# Mutating an antibody Fv against a chemoreceptor zinc-binding domain

Target, a chemoreceptor zinc-binding domain-containing protein from Geobacteraceae: MKQEINNAISEHALYKFRLNDVIQKGKLENPKGPCTETDCEFGKWFFGTEVSSRHRSSGFYKQVKQLHSDFHRIACQVAGLAAKGEKEEAQKMMEHEGEFNQVSNQLMETLIRWRNNV

Starting antibody Fv: VH: QVQLVQSGAEVKKPGASVKVSCKASGYTFTKHAIHWVRQAPGQGLEWMGRIYARVGLTKYAPRLQDRVTMTRDTSTSTVYMELSSLRSEDTAVYYCARLGGISPGADSYFAYWGQGTTVTVSS VL: DVVMTQSPLSLPVTLGQPASISCKSSQSLLYSDGKNYLNWFQQRPGQSPRRLIYKGSNRVSGVPDRFSGSGSGTDFTLKISRVEAEDVGVYYCMQSLQDPYTFGQGTRLEIK

In silico complex, binder last:
Amino acid sequence: MKQEINNAISEHALYKFRLNDVIQKGKLENPKGPCTETDCEFGKWFFGTEVSSRHRSSGFYKQVKQLHSDFHRIACQVAGLAAKGEKEEAQKMMEHEGEFNQVSNQLMETLIRWRNNV
Amino acid sequence: QVQLVQSGAEVKKPGASVKVSCKASGYTFTKHAIHWVRQAPGQGLEWMGRIYARVGLTKYAPRLQDRVTMTRDTSTSTVYMELSSLRSEDTAVYYCARLGGISPGADSYFAYWGQGTTVTVSS
Amino acid sequence: DVVMTQSPLSLPVTLGQPASISCKSSQSLLYSDGKNYLNWFQQRPGQSPRRLIYKGSNRVSGVPDRFSGSGSGTDFTLKISRVEAEDVGVYYCMQSLQDPYTFGQGTRLEIK
């Protein structure tokens, strides 16, 4: 449990670099990668039958579920803007008060709290 | 010109809920967050939270987190703030605001405020 | 929460004289980008607030140049070089570095 949450923290922390690289290139090799919350390693574990059935009523599980979904949806929008050539708008979402930075911080904070309570 | 137009004054009883609307015009609605700030009579300003119009992501002040809900409708360029379980101390003028220019990379430094909505909570 | 403390809370000023308002934060507002996330707002009687200063010292376009902001870290100052009748109102500092955003208590500027 704690190890999988730690892996989730590490996995999603790298998205900032990946999205900045996408913004610079204007293209994503896997255009659906950021958009699919079930395809990341954490998503495969988190939505797995054992974890979901055991923890689905947990307050932390519900919060992480929502924030993880929002994270990928927002990451998808950043990548989409970059692919359309709207680099400045994509960069705005990555900045301190931007939507991606905010959902990333909320997800990381909630994952850390969850890890500390398992 | 950027405008934020709020719904009219409300009188409520303790325990009720209030939903205040804020209709935006004069800019691309999805490109900015909308913040809510309230001001009790004779008091200072209190930040209640924000909603990012593009994605619907919210953040609420911890003191209000259990009672406040913010939503938006991109088709009408409107943000809503709902405060439940009202108390007399919730009597205030409620402002929506596009606070802009706070992000390191954003080049928007104008703040635009709605006209305010007076909510009175009395028995 | 970051506590914002303004002084003075009441500021009577003679027309044409300078005014100075202090704002102190309980934590540094200096971010890793080298910028201070401190704002100054003016609220005239019966009106919504408006921003005067962003990022500690930057005047919003259209704000008269008699308004200036200075300071860094935890100590910030708003100065009005020569007070005019239209400057009557309440002035708030606000930090926007950390959630929740927090305001100072306000400084009521009056013409004496």
């Amino acid at each position: 449990m704690k190890q999988e949450i730690n892996n989730a923290i590490s996995e999603h922390a790298l998205y900032k670099f990946r999205l900045n690289d996408v913004i610079q290139k204007g293209k994503l090799e896997n255009p659906k990668g950021p958009c699919t919350e079930t395809d990341c390693e954490f998503g495969k574990w988190f939505f797995g039958t054992e974890v979901s059935s055991r923890h689905r009523s947990s307050g932390f599980y519900k919060q992480v579920k929502q924030l993880h979904s929002d994270f990928h949806r927002i990451a998808c929008q950043v990548a989409g803007l970059a692919a359309k050539g709207e680099k400045e708008e994509a960069q705005k979402m990555m900045e301190h008060e931007g939507e991606f930075n905010q959902v990333s911080n909320q997800l990381m904070e909630t994952l850390i709290r969850w890890r500390n309570n398992v | 010109q950027v405008q934020l137009v709020q719904s009219g004054a409300e009188v409520k009883k303790p325990g009720a809920s209030v939903k205040v609307s804020c209709k935006a015009s004069g800019y691309t609605f999805t490109k900015h967050a909308i913040h809510w700030v309230r001001q009790a009579p004779g008091q200072g300003l209190e930040w209640m939270g924000r909603i990012y119009a593009r994605v619907g992501l919210t953040k609420y002040a911890p003191r209000l987190q259990d009672r406040v809900t913010m939503t938006r409708d991109t088709s009408t360029s409107t943000v809503y703030m709902e405060l439940s379980s009202l108390r007399s101390e919730d009597t205030a003028v409620y402002y929506c605001a596009r606070l802009g220019g706070i992000s390191p990379g954003a080049d928007s430094y104008f703040a635009y405020w709605g006209q305010g909505t007076t909510v009175t909570v009395s028995s | 929460d970051v506590v914002m403390t303004q002084s003075p809370l009441s500021l009577p000023v003679t027309l044409g004289q300078p005014a100075s308002i202090s704002c102190k934060s309980s934590q540094s507002l200096l971010y890793s980008d080298g910028k201070n996330y401190l704002n100054w707002f003016q609220q005239r009687p019966g009106q919504s607030p408006r921003r005067l200063i962003y990022k500690g010292s930057n005047r919003v376009s259209g704000v008269p140049d008699r308004f200036s902001g200075s300071g860094s870290g935890t100590d910030f100052t708003l100065k009005i070089s020569r007070v005019e009748a239209e400057d009557v109102g309440v002035y708030y500092c606000m930090q926007s570095l950390q959630d929740p955003y927090t305001f100072g208590q306000g400084t009521r500027l009056e013409i004496k």

The target site comprises a loop, Glu95 to Gly98, and nearby helices bearing acidic residues (Asp70, Glu89, Glu99), basic ones (Arg73, Lys92), glutamines and hydrophobic side chains (Ile74, Met93, Val103). All structures and binding outcomes here are computed predictions, not measurements.

Antibody residues are marked HC (heavy chain) or LC (light chain), and unmarked residues are the target's. Numbering is sequential along each chain. Each mutant is compared with the parent sequence, meaning the best design so far.

## LC L97F

Could LC L97F weaken the interaction with the target?

Prediction: Unlikely; binding is expected to stay similar, and the parent sequence is kept. LC Leu97 hydrogen-bonds to His96 through its backbone, and phenylalanine does the same. That bond needs no particular side chain, which may explain the tolerance.

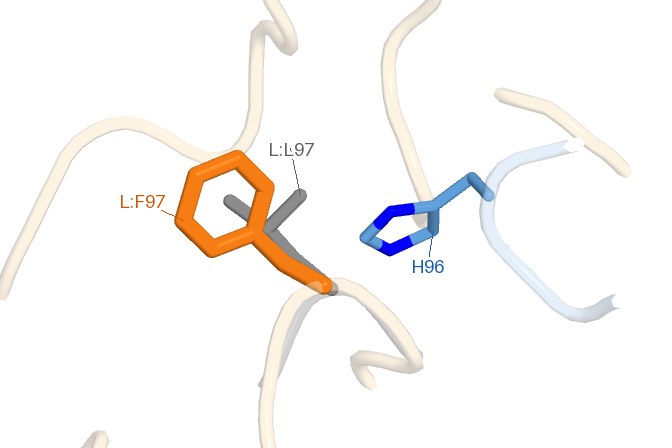
LC L97F beside His96, with the old side chain gray, the new one orange and the target blue. Throughout, dashed lines are the polar contacts of just the one model drawn; the description keeps to bonds found in a majority of the models.

## HC Y52R/HC L57R/LC Y37H

If HC Y52R/HC L57R/LC Y37H were made, would you expect a stronger or weaker binder?

Prediction: Much weaker. In the parent sequence, HC Tyr52 hydrogen-bonds to the Glu97 backbone and lies against Glu97, Glu99 and Gln102. HC Leu57 rests on Gln102 and Val103, while LC Tyr37 grazes His96. The mutant cannot be placed reliably. Two flexible, charged arginines may be poor substitutes for these packing groups, but no single mutation can be blamed.

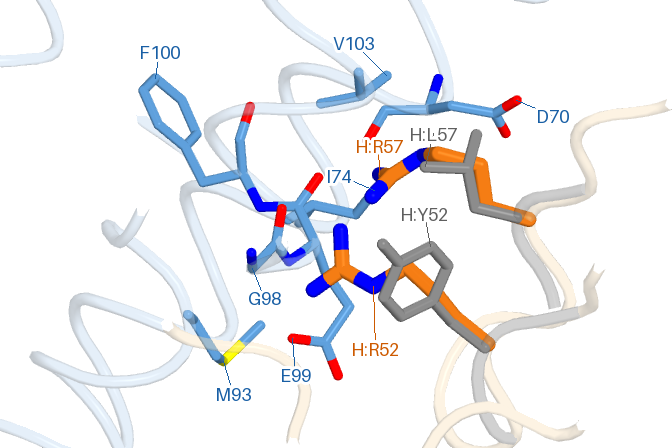
HC Y52R/L57R overlaid on the earlier pose, near Asp70, Ile74, Glu99 and Val103.

## LC Y31G

In which direction does LC Y31G shift predicted affinity?

Prediction: Downward. LC Tyr31 lies against His96 in the target loop, and glycine leaves no side chain to cover the histidine ring. Lost packing is a plausible cause, although the mutant's binding geometry is uncertain.

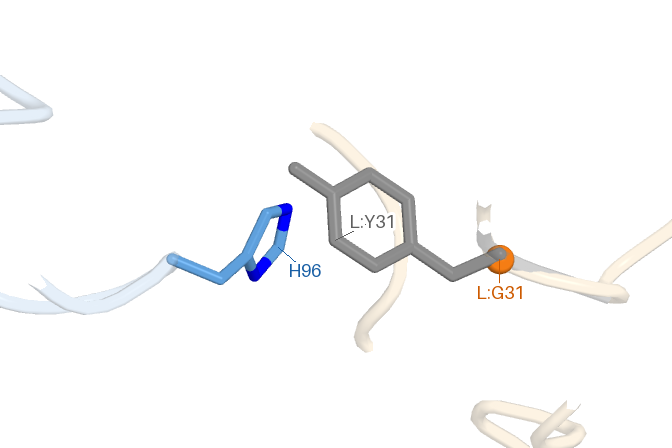
LC Y31G overlaid on the earlier pose, beside His96.

## HC R54G

Could HC R54G loosen the antibody's hold on the target?

Prediction: Yes, weaker binding is expected. HC Arg54 forms salt bridges with Glu89 and Glu99 and leans on Met93. Glycine offers neither the positive charge for this acidic patch nor the length to reach the methionine. This explanation rests on the old contacts, since no dependable pose emerges.

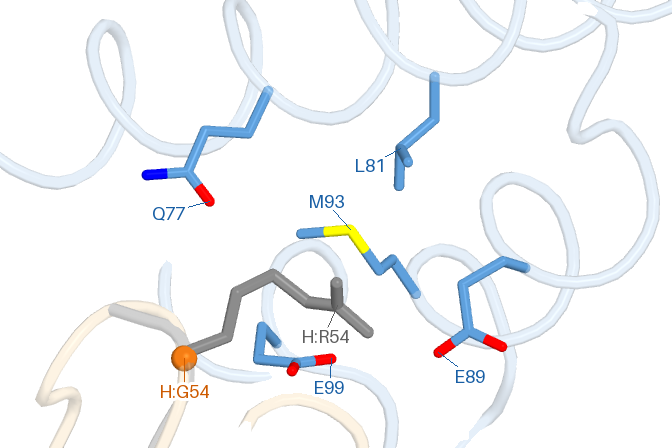
HC R54G overlaid on the earlier pose, near Glu89, Met93 and Glu99.

## HC V55Q/HC K59Q/LC Y101T

Would HC V55Q/HC K59Q/LC Y101T make a stronger or weaker binder?

Prediction: Weaker. HC Val55 sits against Ile74 and Glu99, with its backbone hydrogen-bonded to Arg73. HC Lys59 only brushes Gln106 and Glu109, as LC Tyr101 does Glu97. A longer, polar glutamine may suit Ile74 less well than valine, but the mutant's placement is unresolved and any of the three mutations could contribute.

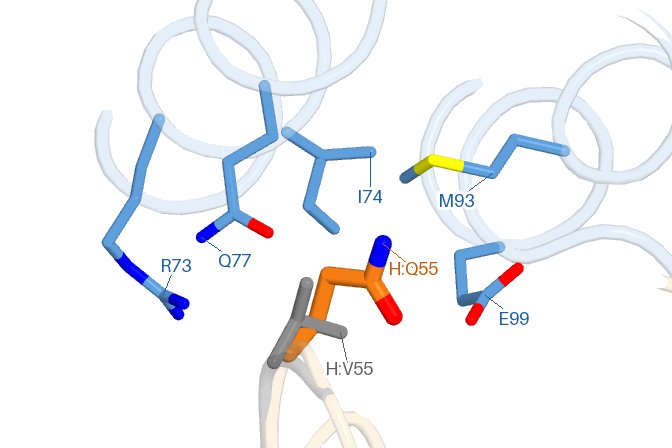
HC V55Q overlaid on the earlier pose, near Arg73, Ile74 and Glu99.

## HC L57V/LC S96Q/LC D99H

Which way does HC L57V/LC S96Q/LC D99H move predicted affinity?

Prediction: Downward. HC Leu57 reaches Gln102 and Val103, where the shorter valine may fall short. LC Ser96 lightly contacts His96 and Glu97, and LC Asp99 skims Gln102, so larger replacements could crowd the interface. With three changes and no trustworthy pose, these possibilities cannot be separated.

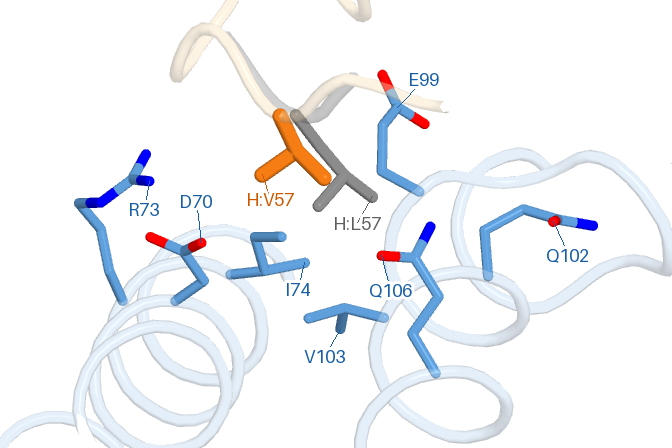
HC L57V overlaid on the earlier pose, near Gln102, Val103 and Gln106.

## HC T30S

Could HC T30S weaken the interaction?

Prediction: Unlikely; modelled binding stays about the same, and the mutation is not kept. HC Thr30 makes only glancing contact with Glu99, as does serine. The methyl group that distinguishes them appears to do little here.

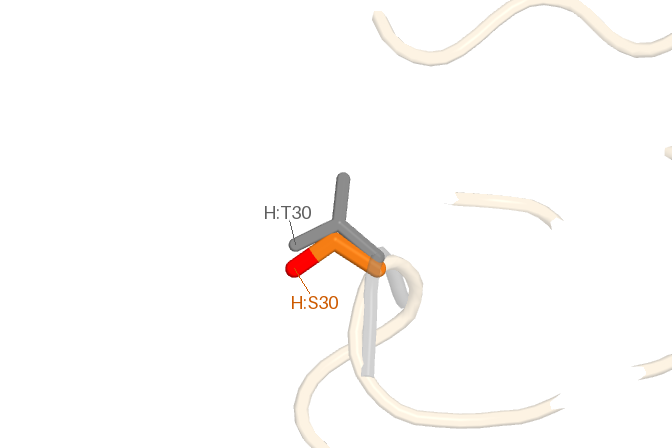
HC T30S, with no target residue close enough to be drawn.

## HC I102N/S103G/A106E

If HC I102N/S103G/A106E were made, would you call the result a stronger or weaker binder?

Prediction: Much stronger, and this mutant becomes the parent sequence. All three mutations lie in CDR-H3, the third heavy-chain binding loop. Where HC Ile102 hardly reaches Glu97, asparagine settles against it. HC Gly103 gains a light contact with Lys92, while HC position 106 makes no lasting contact before or after.

Elsewhere, HC Lys31 gains a salt bridge with Glu89, HC Tyr109 a hydrogen bond to Lys92, and HC Val55 packing against Arg73, though HC Tyr52 no longer rests on Glu97. A polar amide plausibly suits Glu97 better than isoleucine does, and glycine may let the loop resettle, but the credit belongs to the three together.

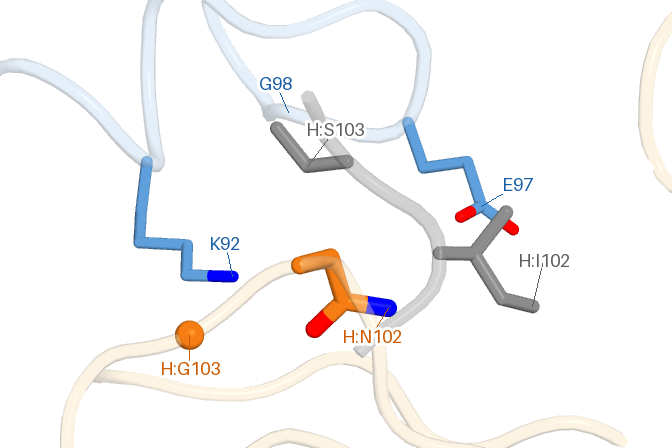
HC I102N/S103G near Lys92, Glu97 and Gly98, with the old binder overlaid on the new pose.

## HC R54D

In which direction does HC R54D shift predicted affinity?

Prediction: Sharply downward. In the parent sequence, HC Arg54 pairs with Glu89 and Glu99 and hydrogen-bonds to Gln77. Aspartate reverses the charge, and the antibody shifts to a pose that leaves it near another acid, Asp70. Some new packing forms, but the HC Lys31 salt bridge to Glu89 and the HC Arg50 hydrogen bond to Gln102 disappear. This acidic surface seems to accommodate a negative charge poorly.

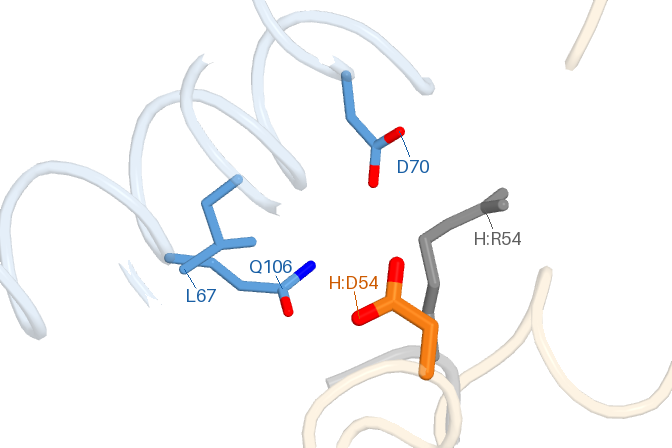
HC R54D with Leu67, Asp70 and Gln106, the old binder overlaid on the new pose.

## LC Y37N

Could LC Y37N weaken binding to the target?

Prediction: Yes, it likely does. LC Tyr37 now lies against both His96 and Glu97, which the smaller asparagine scarcely reaches. LC Ser96 trades its hydrogen bond to Glu97 for a backbone bond to His96, and HC Pro104 loses its packing with Glu89. A new salt bridge from LC Lys55 to Glu97 apparently cannot make up for the missing ring.

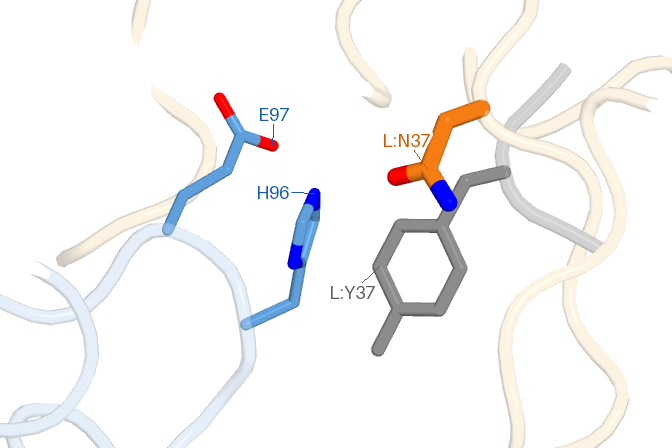
LC Y37N beside His96 and Glu97.

## HC R54T/V55T/S108G

Would you expect HC R54T/V55T/S108G to give a stronger or weaker binder?

Prediction: Much weaker. Both threonines hydrogen-bond to Glu99, with HC Thr54 against Ile74 and HC Thr55 against Asp70, but the arginine's two salt bridges are gone. HC position 108 loses its faint contact with Lys92, and HC Tyr109 its hydrogen bond there. Neutral hydroxyls probably cannot replace the charge pairing, although this mutant does not isolate that effect.

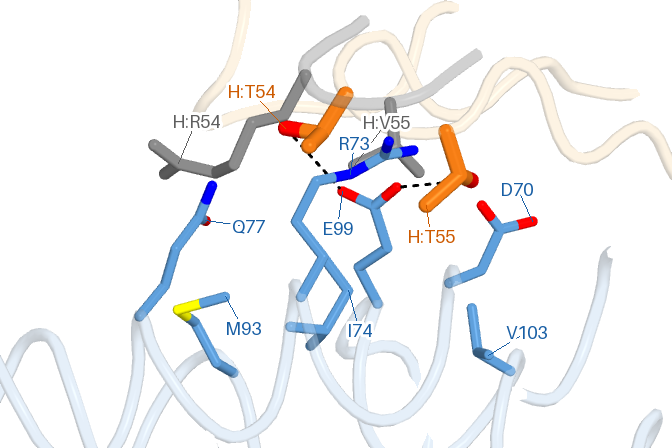
HC R54T/V55T near Asp70, Arg73, Ile74, Gln77 and Glu99.

## HC G103D

Which way does HC G103D move predicted affinity?

Prediction: Downward. Aspartate could in principle pair with Lys92, but like glycine it only grazes it. HC Tyr109 loses its bond to Lys92, HC Pro104 its packing with Glu89, and HC Val55 its packing with Arg73, while HC Arg54 gains contact with Met93. The added bulk or charge may disturb a loop shape that glycine permits.

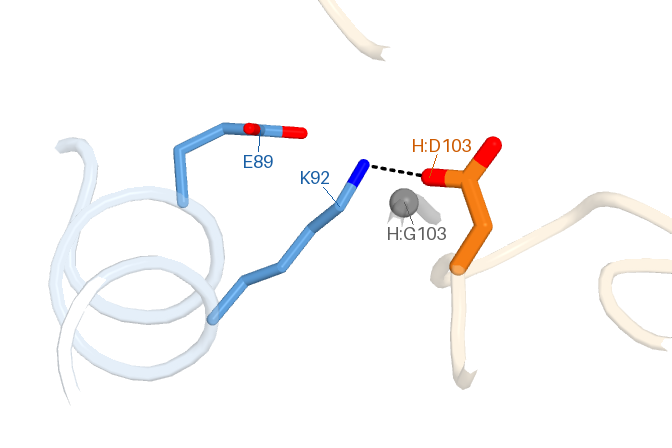
HC G103D near Glu89 and Lys92, with the old binder overlaid on the new pose.

## HC Y52F/R54L/V55T

Could HC Y52F/R54L/V55T weaken the interaction?

Prediction: Yes, and the expected loss is large. HC Phe52 still lies against Glu99 and Gln102 but lacks the hydroxyl to bond with the Glu97 backbone. HC Leu54 rests on Arg73 and forms no salt bridges. HC Thr55 adds a hydrogen bond to Glu99, while those from HC Tyr109 to Lys92 and LC Tyr101 to Glu97 vanish. Packing seems a poor substitute for the lost polar contacts, though each mutation's share is unknown.

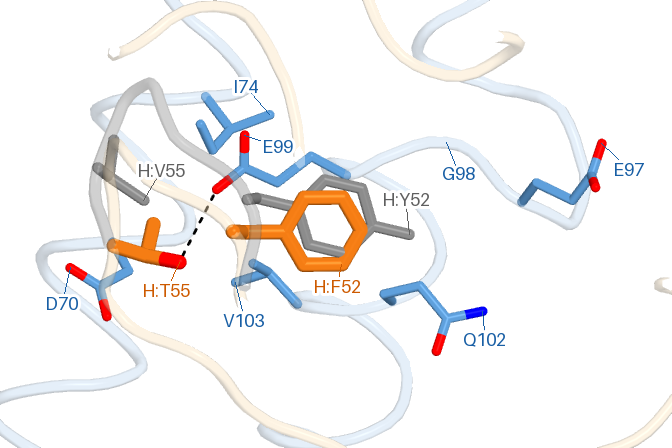
HC Y52F/V55T near Asp70, Ile74, Glu97, Glu99 and Gln102.

## LC Y31L

If LC Y31L were made, would the binder be stronger or weaker?

Prediction: Neither; computed binding is comparable, and tyrosine stays. Leucine lies against His96 as tyrosine does. HC Pro104 gains contact with Glu88, and LC Ser96 loses its bond to Glu97. Taken with the earlier glycine mutant, this suggests that the position needs bulk against His96 but not necessarily an aromatic ring.

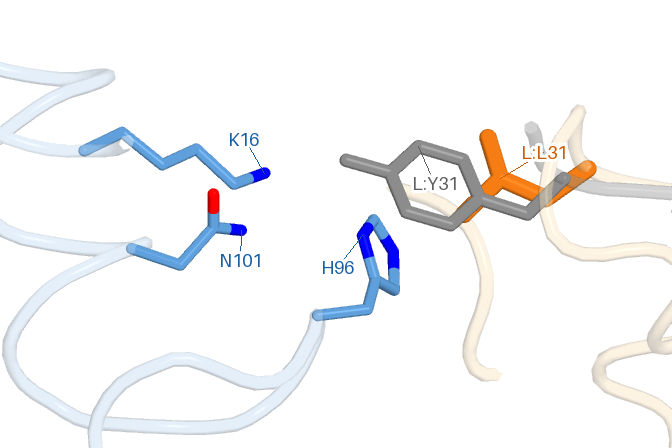
LC Y31L near Lys16, His96 and Asn101.

## HC Y52N/HC R54A/LC D99Q

In which direction does HC Y52N/HC R54A/LC D99Q shift predicted affinity?

Prediction: Steeply downward. Asparagine lacks the broad ring that HC Tyr52 sets against Gly98, Glu99 and Gln102, and alanine cannot form the salt bridges of HC Arg54. LC Asp99 has only marginal contact with Gln102. The heavy-chain mutations are thus the likelier causes, though there is no reliable pose to support this.

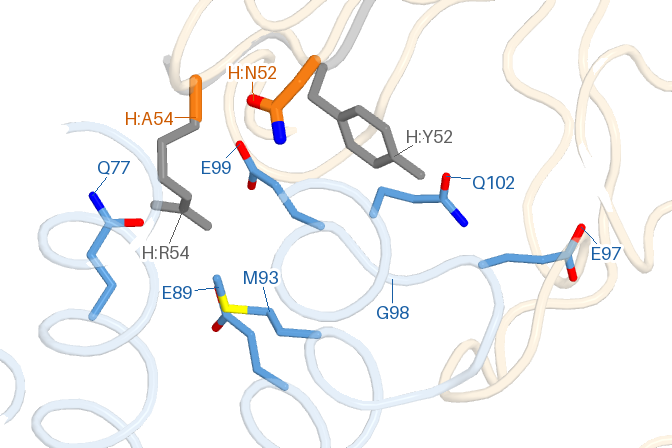
HC Y52N/R54A overlaid on the earlier pose, near Glu89, Glu97, Glu99 and Gln102.

## LC L97S

Could LC L97S weaken the interaction with the target?

Prediction: Unlikely; it is expected to strengthen it, and this mutant becomes the parent sequence. Serine gives up leucine's packing against His96 but keeps the backbone hydrogen bond. LC Ser96 exchanges its bond to Glu97 for a backbone bond to His96, LC Tyr31 gains a hydrogen bond to Asn101, and HC Arg54 adds packing against Glu99. Bulk is tolerated here, as phenylalanine suggests, but a small polar residue may let its neighbours fit better.

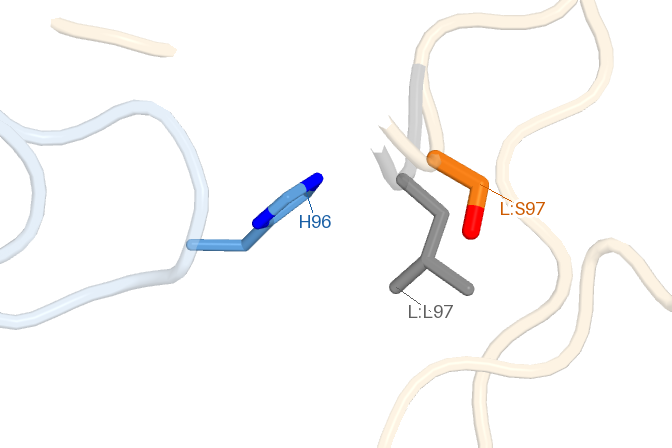
LC L97S beside His96.

## HC Y52I/LC Q98M/LC Y101N

Would HC Y52I/LC Q98M/LC Y101N yield a stronger or weaker binder?

Prediction: Much weaker, so the parent sequence stands. HC Tyr52 and LC Tyr101 both hydrogen-bond to Glu97, whereas LC Gln98 merely brushes His96. Isoleucine has no hydroxyl and asparagine has far less reach, so Glu97 may lose two partners at once. The mutant's pose is too uncertain to confirm this.

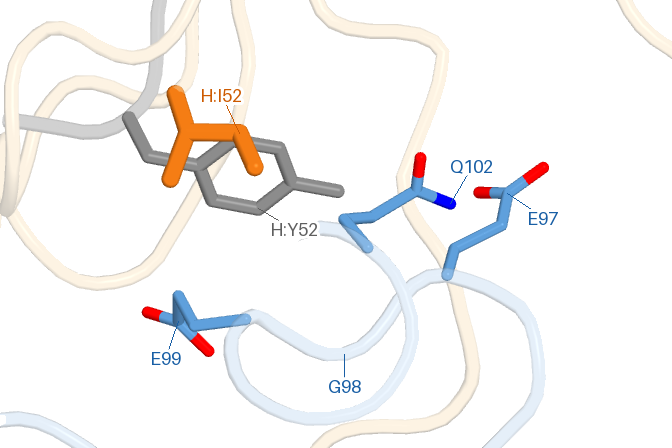
HC Y52I near Glu97, Gly98, Glu99 and Gln102.

## The resulting design

The best design carries HC I102N/S103G/A106E and LC L97S, and is predicted to bind far better than the starting antibody, with a confidently modelled interface.

Final sequence: VH: QVQLVQSGAEVKKPGASVKVSCKASGYTFTKHAIHWVRQAPGQGLEWMGRIYARVGLTKYAPRLQDRVTMTRDTSTSTVYMELSSLRSEDTAVYYCARLGGNGPGEDSYFAYWGQGTTVTVSS VL: DVVMTQSPLSLPVTLGQPASISCKSSQSLLYSDGKNYLNWFQQRPGQSPRRLIYKGSNRVSGVPDRFSGSGSGTDFTLKISRVEAEDVGVYYCMQSSQDPYTFGQGTRLEIK

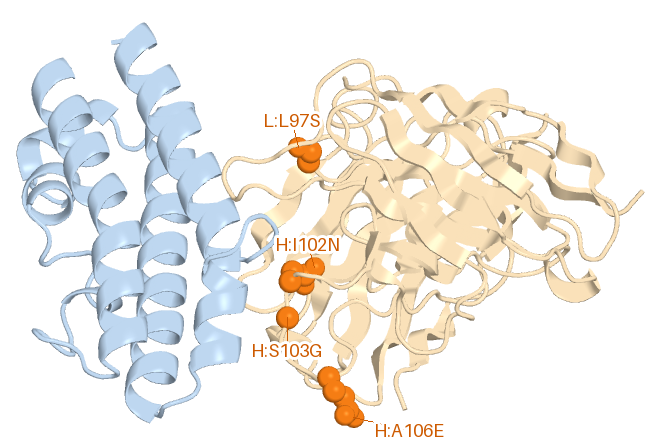
The final complex, with the target pale blue, the binder pale orange and side chains that differ from the start as orange spheres.

## What this target wants from a binder

The predictions favor a long, positive side chain at HC position 54, where arginine ends up paired with Glu99 and hydrogen-bonded to Gln77. They also favor HC Tyr52, which combines ring packing with a bond to the Glu97 backbone, and the aliphatic HC Val55 and HC Leu57 against Ile74 and Val103. The evidence for those three comes only from combined mutations. HC Lys31 and HC Lys59 add salt bridges to Glu89 and Glu109.

Around His96 and Glu97, the favored arrangement has a bulky residue at LC position 31, tyrosines at LC positions 37 and 101, and serines at LC positions 96 and 97 that bond through their backbones. In CDR-H3, HC Asn102, HC Gly103 and HC Glu106 are favored as a set, with HC Pro104 against Glu89 and HC Tyr109 bonded to Lys92.

The predictions argue against removing or reversing the charge of HC Arg54, replacing HC Tyr52, putting aspartate at HC position 103, or cutting LC Tyr31 or LC Tyr37 down to a small residue.